User: The target is bacterial pyridoxamine 5'-phosphate oxidase.

Target sequence: MSREFSLAEFGNASPELAEAGRRLLYQFGVGLAFLGTVRPDGGPRLHPICPLLSGEELLAFIHPSPKRDDLGRDGRYAMHSFPCPENEDAFYVSGHAVPVTDDARRRAAAAQFLSERGLTSAPEGFETERLYEFFVERCLWTVTSGHGDWDPRHNVWRAE

Starting minibinder sequence: GRRRDDDDDDELKDYIYDMLDFLQALALQRLEDNPDISPKELVAELMEFFQRFSSFDLDEEDIEEMRKKLRKMIKEIKKQLSS

Co-folded model of the target and the binder:
Amino acid sequence: MSREFSLAEFGNASPELAEAGRRLLYQFGVGLAFLGTVRPDGGPRLHPICPLLSGEELLAFIHPSPKRDDLGRDGRYAMHSFPCPENEDAFYVSGHAVPVTDDARRRAAAAQFLSERGLTSAPEGFETERLYEFFVERCLWTVTSGHGDWDPRHNVWRAE
Amino acid sequence: GRRRDDDDDDELKDYIYDMLDFLQALALQRLEDNPDISPKELVAELMEFFQRFSSFDLDEEDIEEMRKKLRKMIKEIKKQLSS
């Protein structure tokens, strides 16, 4: 089985890819990506999600939802950055998601969530959200010179 | 006609929930960058983002409901910023 990397381990193994991931996932000021999960019948499900990049961890708070039910049954995921306004650069990552049950880690992630949004208190319903950590097995970074670039550069990484 | 699948309804609610979370953060950043932007203009920018990346077949009622949610959200944000 492929080894899974935390964001910290991934960043140590490939600093340039980790930096690209931070930039592309946060291109709009907070984390935003498409999240792929596995439906009960094995088919794909795709939804937006707001990930948190907390230096050493790729996280997200996930409300009660079909995508959360998917992750509870099958932790496989993929994330893809949203389209860039100025070019066609893209960041893709996949691996397995695992729930975070440690209260101290949840409190730290919640503080960052609020800080990034300029909020002083948690939104209504935040207590129902479950914190997940996303481990990295594969990554693809696509670099372009702008829209319509017919010769993009692809940077592929895999955990072994 | 056929009834809509309950799973499809849950997926639309999920999409709207996550997009509203993001759009609120975006609205706060836009107001911080340009405090004089009109509420109408800001709603239009947020609606464009919401519709541009939607994978759902949104009818006119869905669009108007979302626009209404965004107007309310922006009104509350501006109240908080002006207090």

Expert: All structures and binding changes discussed here are computed, and none has been confirmed by measurement.

User: If the binder's Glu11 went to Phe and Asp14 to Lys, would binding suffer?

Expert: Yes, predicted binding suffers greatly, so the starting design stays the reference. Glu11 forms salt bridges with the target's Arg39 and Arg45, and Asp14 with its Lys67. The variant cannot be placed reliably, plausibly because it removes acids from a basic patch and adds a positive charge.

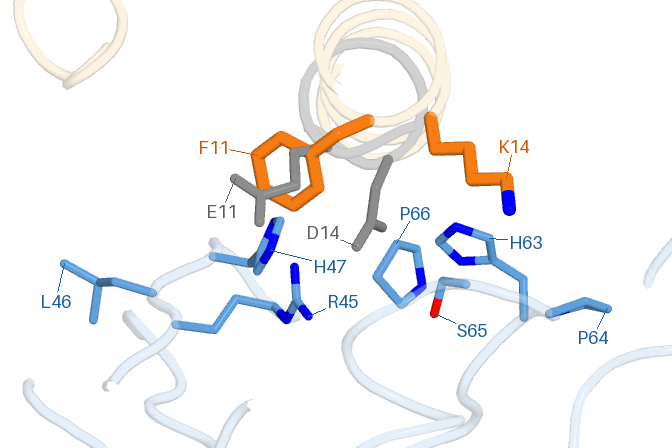
Glu11 to Phe and Asp14 to Lys, laid onto the earlier pose near the target's Arg45, His47 and His63, with old side chains gray, new ones orange and target residues blue. In every panel, a dashed line is a polar contact in that particular model; the description keeps to bonds found in a majority of the models.

User: If we introduced Gln29 to Arg, should we expect the binder to improve?

Expert: Yes, improvement is expected, and this becomes the reference. Gln29, on the binder's first helix, only rests against the target's Gly29. Arginine keeps that contact and adds a hydrogen bond to the glycine's backbone, which its long reach and many donors probably make easier.

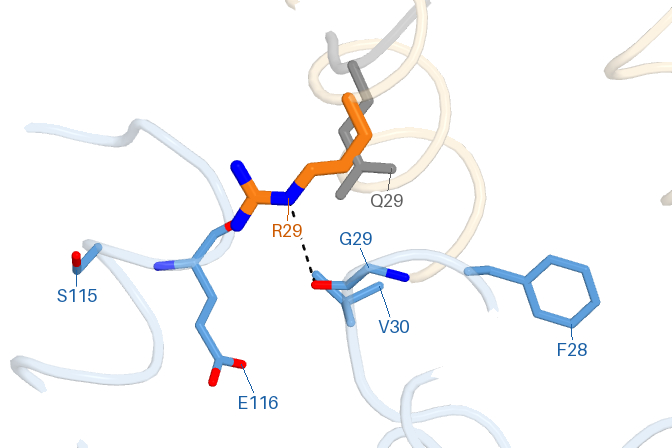
Gln29 to Arg beside the target's Gly29, Val30 and Glu116.

User: How does Phe22 to Lys with Phe53 to Gln compare with the reference?

Expert: It probably underperforms by a wide margin and is dropped. The binder's Phe22 nestles against the target's Phe28, Val30 and Leu32, while Phe53, on the second helix, meets the target's Phe82 and Pro83. No dependable binding pose emerges, perhaps because charged and polar side chains suit these hydrophobic surfaces poorly.

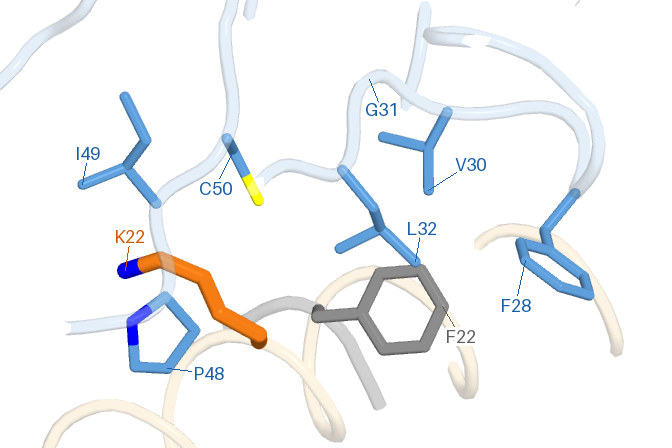
Phe22 to Lys among the target's Phe28, Val30 and Leu32.

User: Does the Asp36 to Gly variant enhance binding?

Expert: No, predicted binding is essentially unaltered, so Asp36 stays. It lies in a binder loop, where neither residue makes lasting contact with the target.

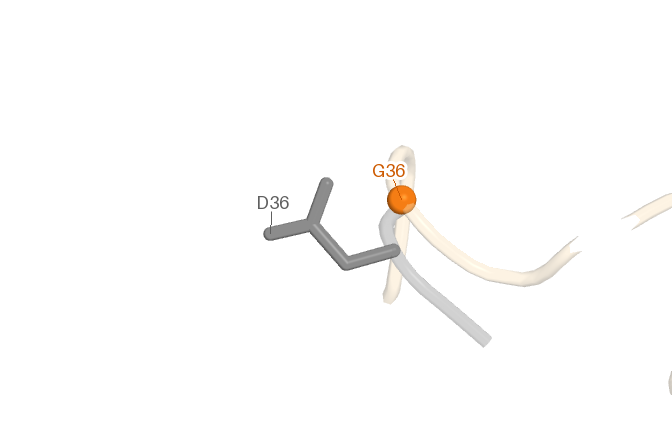
Asp36 to Gly, with no target residue near enough to draw.

User: Does Tyr17 to His make the association less stable?

Expert: No, computed stability is about the same, and the reference stands. Tyr17, on the first helix, leans on the target's His63 and hydrogen-bonds to its Glu129. Histidine still touches His63 and bonds to it instead, so one polar link seems to replace another.

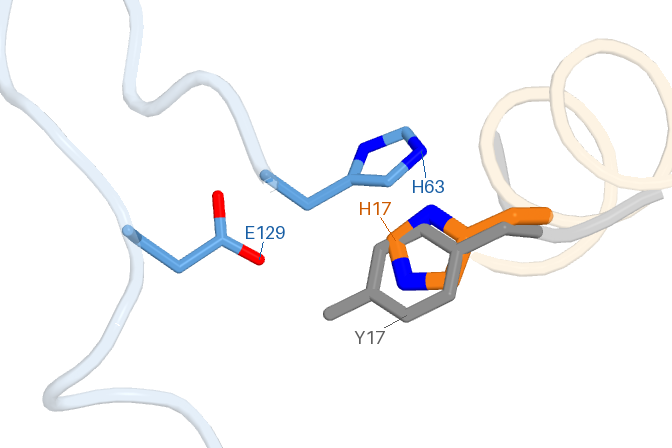
Tyr17 to His next to the target's His63 and Glu129.

User: If Asp14 to Ser and Phe53 to Leu went into the binder, would the complex be more or less stable?

Expert: Far less stable, the prediction says, and neither is kept. The binder's Asp14 hydrogen-bonds to the target's His47 and His63 and pairs with its Lys67, which short, neutral serine is unlikely to reproduce. Leucine also removes the ring facing the target's Phe82 and Pro83. The variant has no trustworthy pose, and the two effects cannot be separated.

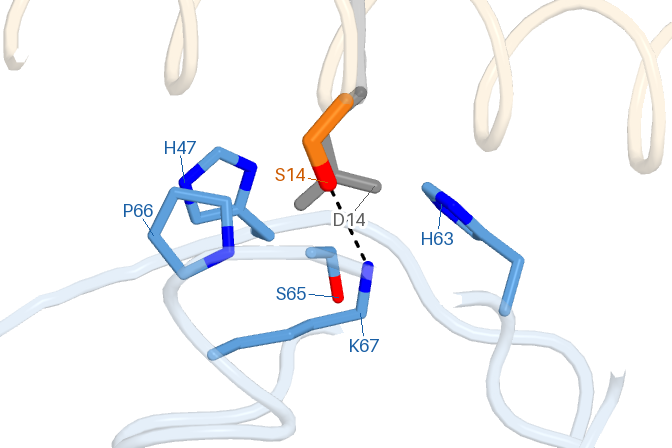
Asp14 to Ser near the target's His47, His63 and Lys67.

User: Would binding suffer with Glu11 to Gln, Tyr17 to Gln and Ala25 to Leu?

Expert: Yes, it is predicted to suffer, so the reference holds. Gln11 hydrogen-bonds to the target's Arg45 but gives up the salt bridges to Arg39 and Arg45, and Gln17 loses hold of the target's His63 and Glu129. Leu25 reaches past the target's Val30 to Arg117, whose salt bridge with the binder's Asp21 disappears. These polar losses may outweigh the added packing.

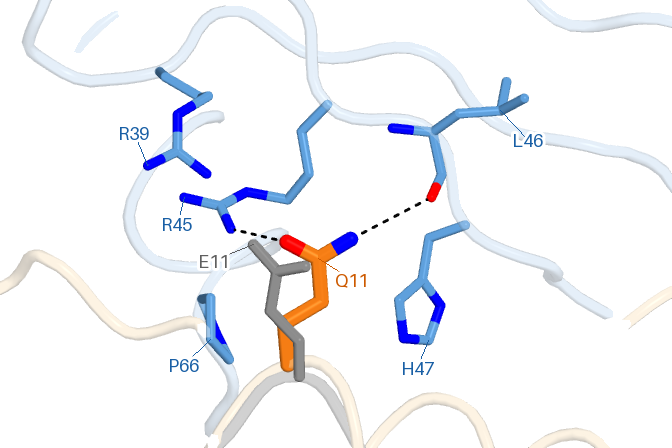
Glu11 to Gln facing the target's Arg39, Arg45 and His47.

User: Should we expect Phe53 to Ser to improve the binder?

Expert: No, expect no meaningful change, and Phe53 remains. Serine only grazes the target's Phe82, where the ring covered both Phe82 and Pro83. That packing appears dispensable, which casts suspicion on the substitutions at binder positions 22 and 14 in the earlier pairs, without proving them responsible.

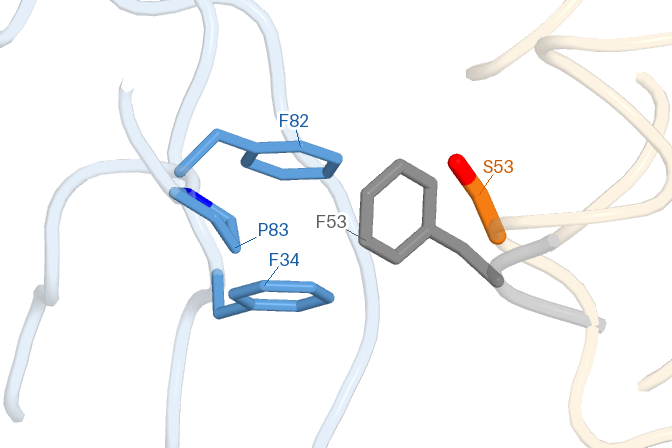
Phe53 to Ser near the target's Phe82 and Pro83.

User: Evaluate Asp21 to Ser, Leu23 to Phe and Ser55 to Thr against the reference.

Expert: This variant probably outperforms the reference and takes its place. On the first helix, Asp21 has a salt bridge with the target's Arg117 and touches its Cys50 and Phe113. Ser21 instead hydrogen-bonds to Arg117, including through backbone, and the binder's Asp7 gains a salt bridge with the target's Arg45. Binder positions 23 and 55 have no steady target contact before or after, so serine is the most visible change, though it is not tested alone.

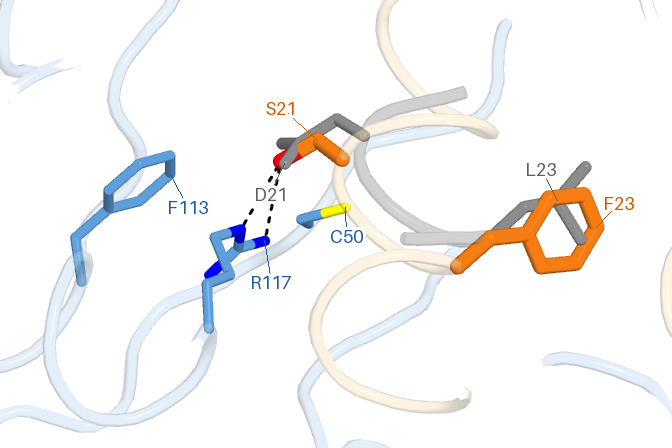
Asp21 to Ser and Leu23 to Phe, with the target's Cys50, Phe113 and Arg117.

User: Does Gln80 to Arg enhance binding?

Expert: No, modelled binding is about level, so Gln80 stays. From the binder's third helix it brushes the target's Gly118. Arginine also skims Leu119, apparently too lightly to matter.

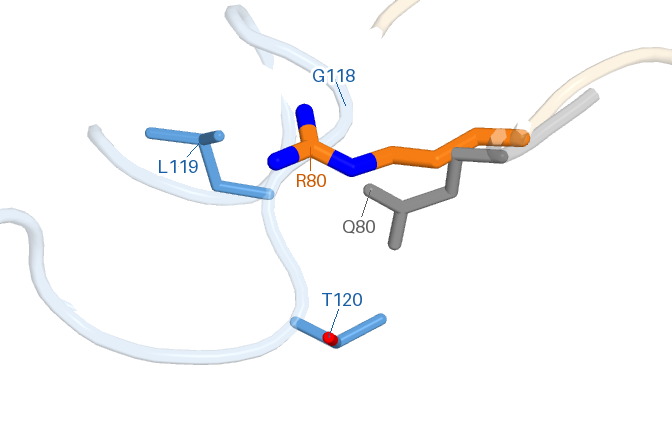
Gln80 to Arg near the target's Gly118 and Leu119.

User: On the present reference, does Tyr17 to His make the association less stable?

Expert: No, it is predicted to become more stable, and His17 is carried forward. Like the tyrosine, it lies against the target's His63 and hydrogen-bonds to Glu129, a bond histidine lacked in the earlier background. That may account for the different outcomes, though the contacts do not show why it surpasses tyrosine.

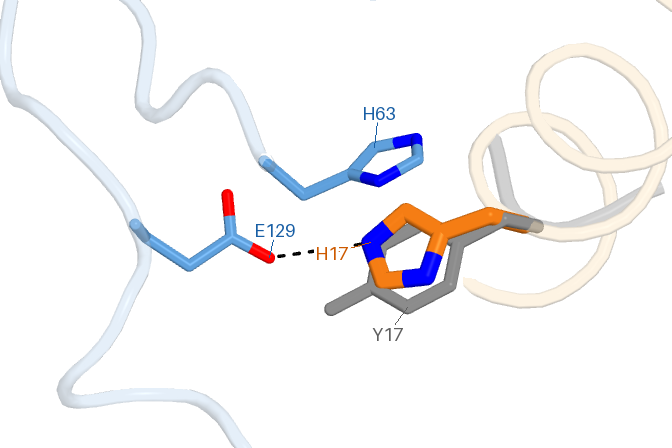
Tyr17 to His with the target's His63 and Glu129.

User: With Ala25 to Tyr, would the complex be more or less stable?

Expert: Much less stable in the prediction, so it is set aside. The binder's Ala25 fits against the target's Val30 and Arg117. Tyrosine adds contact with the target's Gly29, but the binder's Gln24 and Leu28 both lose Arg117. The bulky ring probably crowds a tight spot, consistent with the decline of the variant containing Leu25.

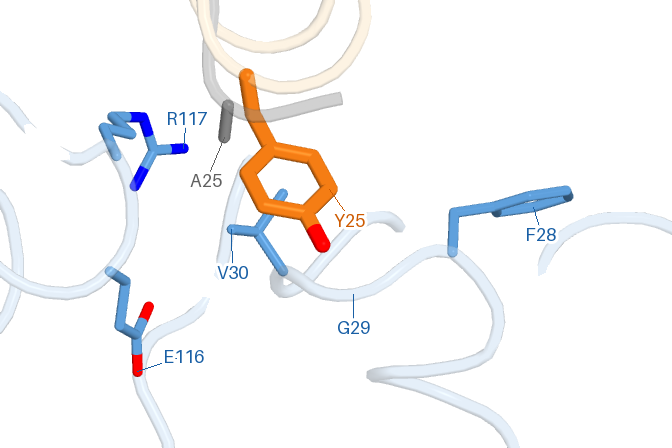
Ala25 to Tyr among the target's Gly29, Val30 and Arg117.

User: If Asp7 to Glu and Gln24 to Ile were made, would binding suffer?

Expert: Yes, a large loss is predicted, and both are dropped. Glu7 preserves the salt bridges to the target's Arg39 and Arg45. Ile24 touches the target's Arg117 and Leu119, but cannot make glutamine's side-chain hydrogen bond to the Arg117 backbone. That missing bond is the likelier cause, although the longer acid may contribute.

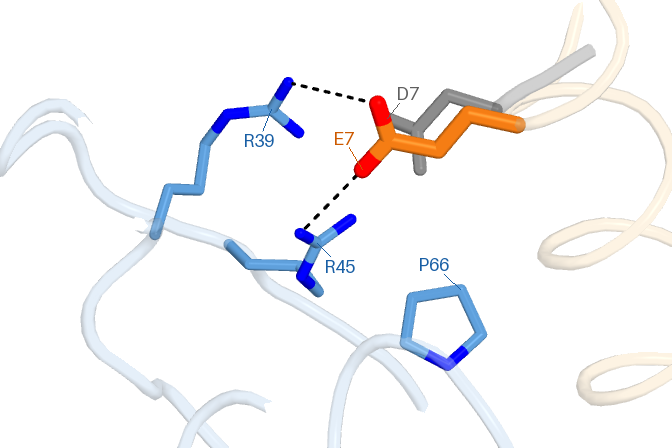
Asp7 to Glu by the target's Arg39 and Arg45.

User: If we introduced Tyr15 to Thr, Ala25 to Gly and Gln80 to Arg, should we expect improvement?

Expert: No, expect little difference, leaving the reference as it is. Thr15, like the tyrosine, meets the target's Pro48 and hydrogen-bonds to its His47. Gly25 loosens contact with the target's Val30 and Arg117, the binder's Gln24 picks up the target's Leu119, and Arg80 remains peripheral. Small gains and losses may cancel.

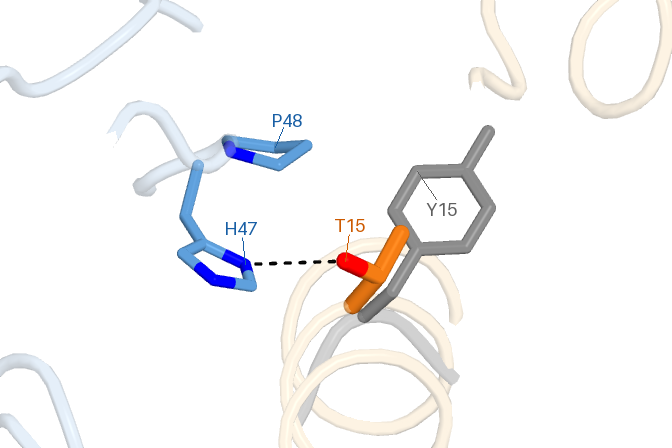
Tyr15 to Thr beside the target's His47 and Pro48.

User: How does Arg29 to Met compare with the reference?

Expert: It probably falls far short, so Arg29 is retained. Arginine here hydrogen-bonds to the backbones of the target's Gly29 and Glu116. Methionine spreads over the target's Phe28, Gly29 and Val30 but makes neither bond. Together with arginine's advantage over glutamine, this suggests that backbone bonding matters more here than hydrophobic contact.

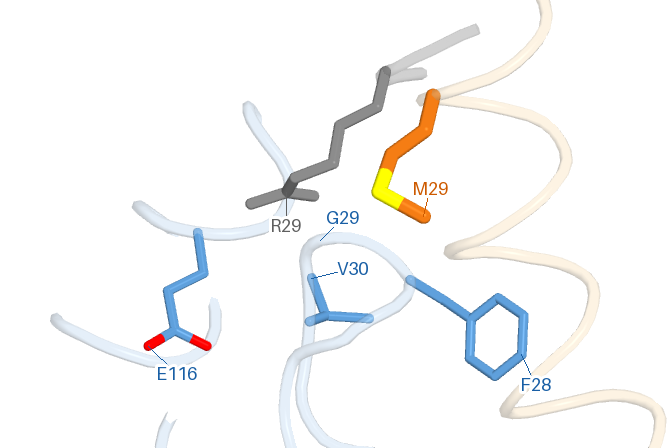
Arg29 to Met near the target's Phe28, Gly29, Val30 and Glu116.

User: Does the variant with Asp10 to Trp and Phe53 to Ile enhance binding?

Expert: No, it reduces predicted binding and is not kept. Trp10 extends aspartate's contact with the target's Pro66 to Pro64 and Ser65, while Ile53 keeps the target's Phe82 but loses Phe34 and Pro83. The binder's Asp7 also lets go of the target's Arg39, and its Arg29 of the target's Glu116. Since serine was tolerated at 53, tryptophan may be the disturbance, but that is uncertain.

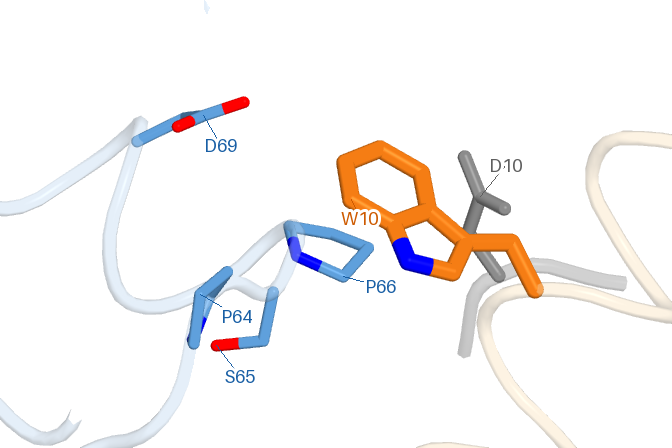
Asp10 to Trp alongside the target's Pro64, Ser65 and Pro66.

User: Does Leu26 to Met make the association less stable?

Expert: Yes, it is computed to be less stable, so Leu26 stays. From the first helix, leucine only just reaches the target's Phe28 and Val30, and methionine makes no persistent contact. So faint a change hardly explains the result, though leucine might support the binder's own fold.

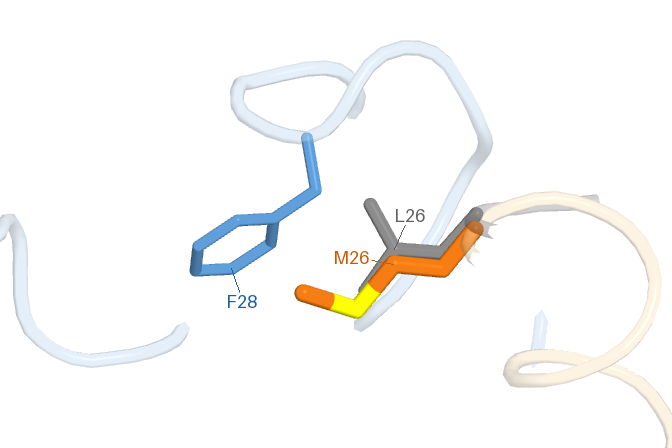
Leu26 to Met near the target's Phe28.

User: If Asp18 to Glu and Ala25 to Gly went in, would the complex be more or less stable?

Expert: More stable, by prediction, and both are adopted. Glu18 keeps aspartate's salt bridge with the target's Lys67 and, being one carbon longer, also touches the target's Pro48 and Ile49 and hydrogen-bonds to its Cys50 backbone. Gly25 sits more lightly on the target's Val30 and Arg117, and the binder's Gln24 again gains the target's Leu119. Glutamate's reach is a plausible source of the gain, but neither substitution is tested alone.

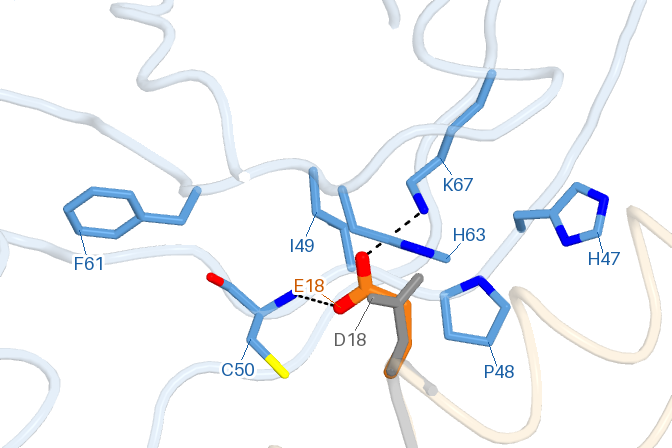
Asp18 to Glu with the target's Pro48, Ile49, Cys50 and Lys67.

User: Which design is best overall?

Expert: That last variant, which has a confidently modelled interface and is predicted to bind far better than the start. It carries Tyr17 to His, Asp18 to Glu, Asp21 to Ser, Leu23 to Phe, Ala25 to Gly, Gln29 to Arg and Ser55 to Thr.

Final sequence: GRRRDDDDDDELKDYIHEMLSFFQGLALRRLEDNPDISPKELVAELMEFFQRFSTFDLDEEDIEEMRKKLRKMIKEIKKQLSS

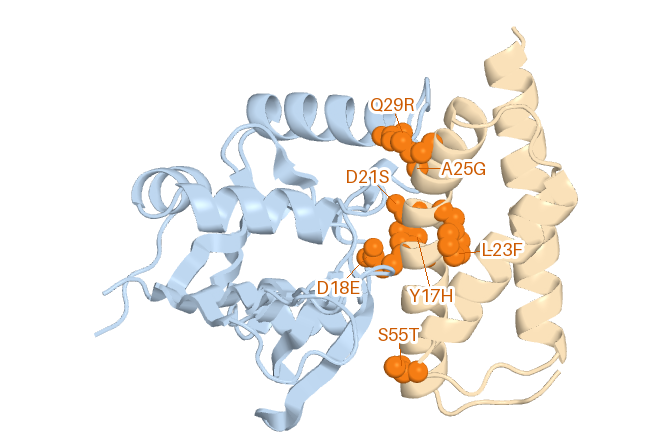
The final complex, with the target pale blue, the binder pale orange and the side chains that differ from the start as orange spheres.

User: What does this target want from a binder?

Expert: The predictions favor an interface carried mainly by the binder's first helix. Acids at 7, 11, 14 and 18 meet the target's Arg39, Arg45 and Lys67, with glutamate at 18 also reaching the Cys50 backbone. Histidine at 17 suits the target's His63 and Glu129, and Phe22 covers its hydrophobic Phe28, Val30 and Leu32.

Farther along, they favor hydrogen bonds: the binder's Ser21 and Gln24 to the target's Arg117, and the binder's Arg29 to the backbones of the target's Gly29 and Glu116. Position 25 does best small and 26 as leucine, while 36, 53 and 80 tolerate the single substitutions tried.

They argue against bulk at 25, hydrophobic replacements at 24 or 29, removing the acids at 11 or 14, and a charge at 22. The evidence is firmest at 25 and 29, where substitutions are tested singly.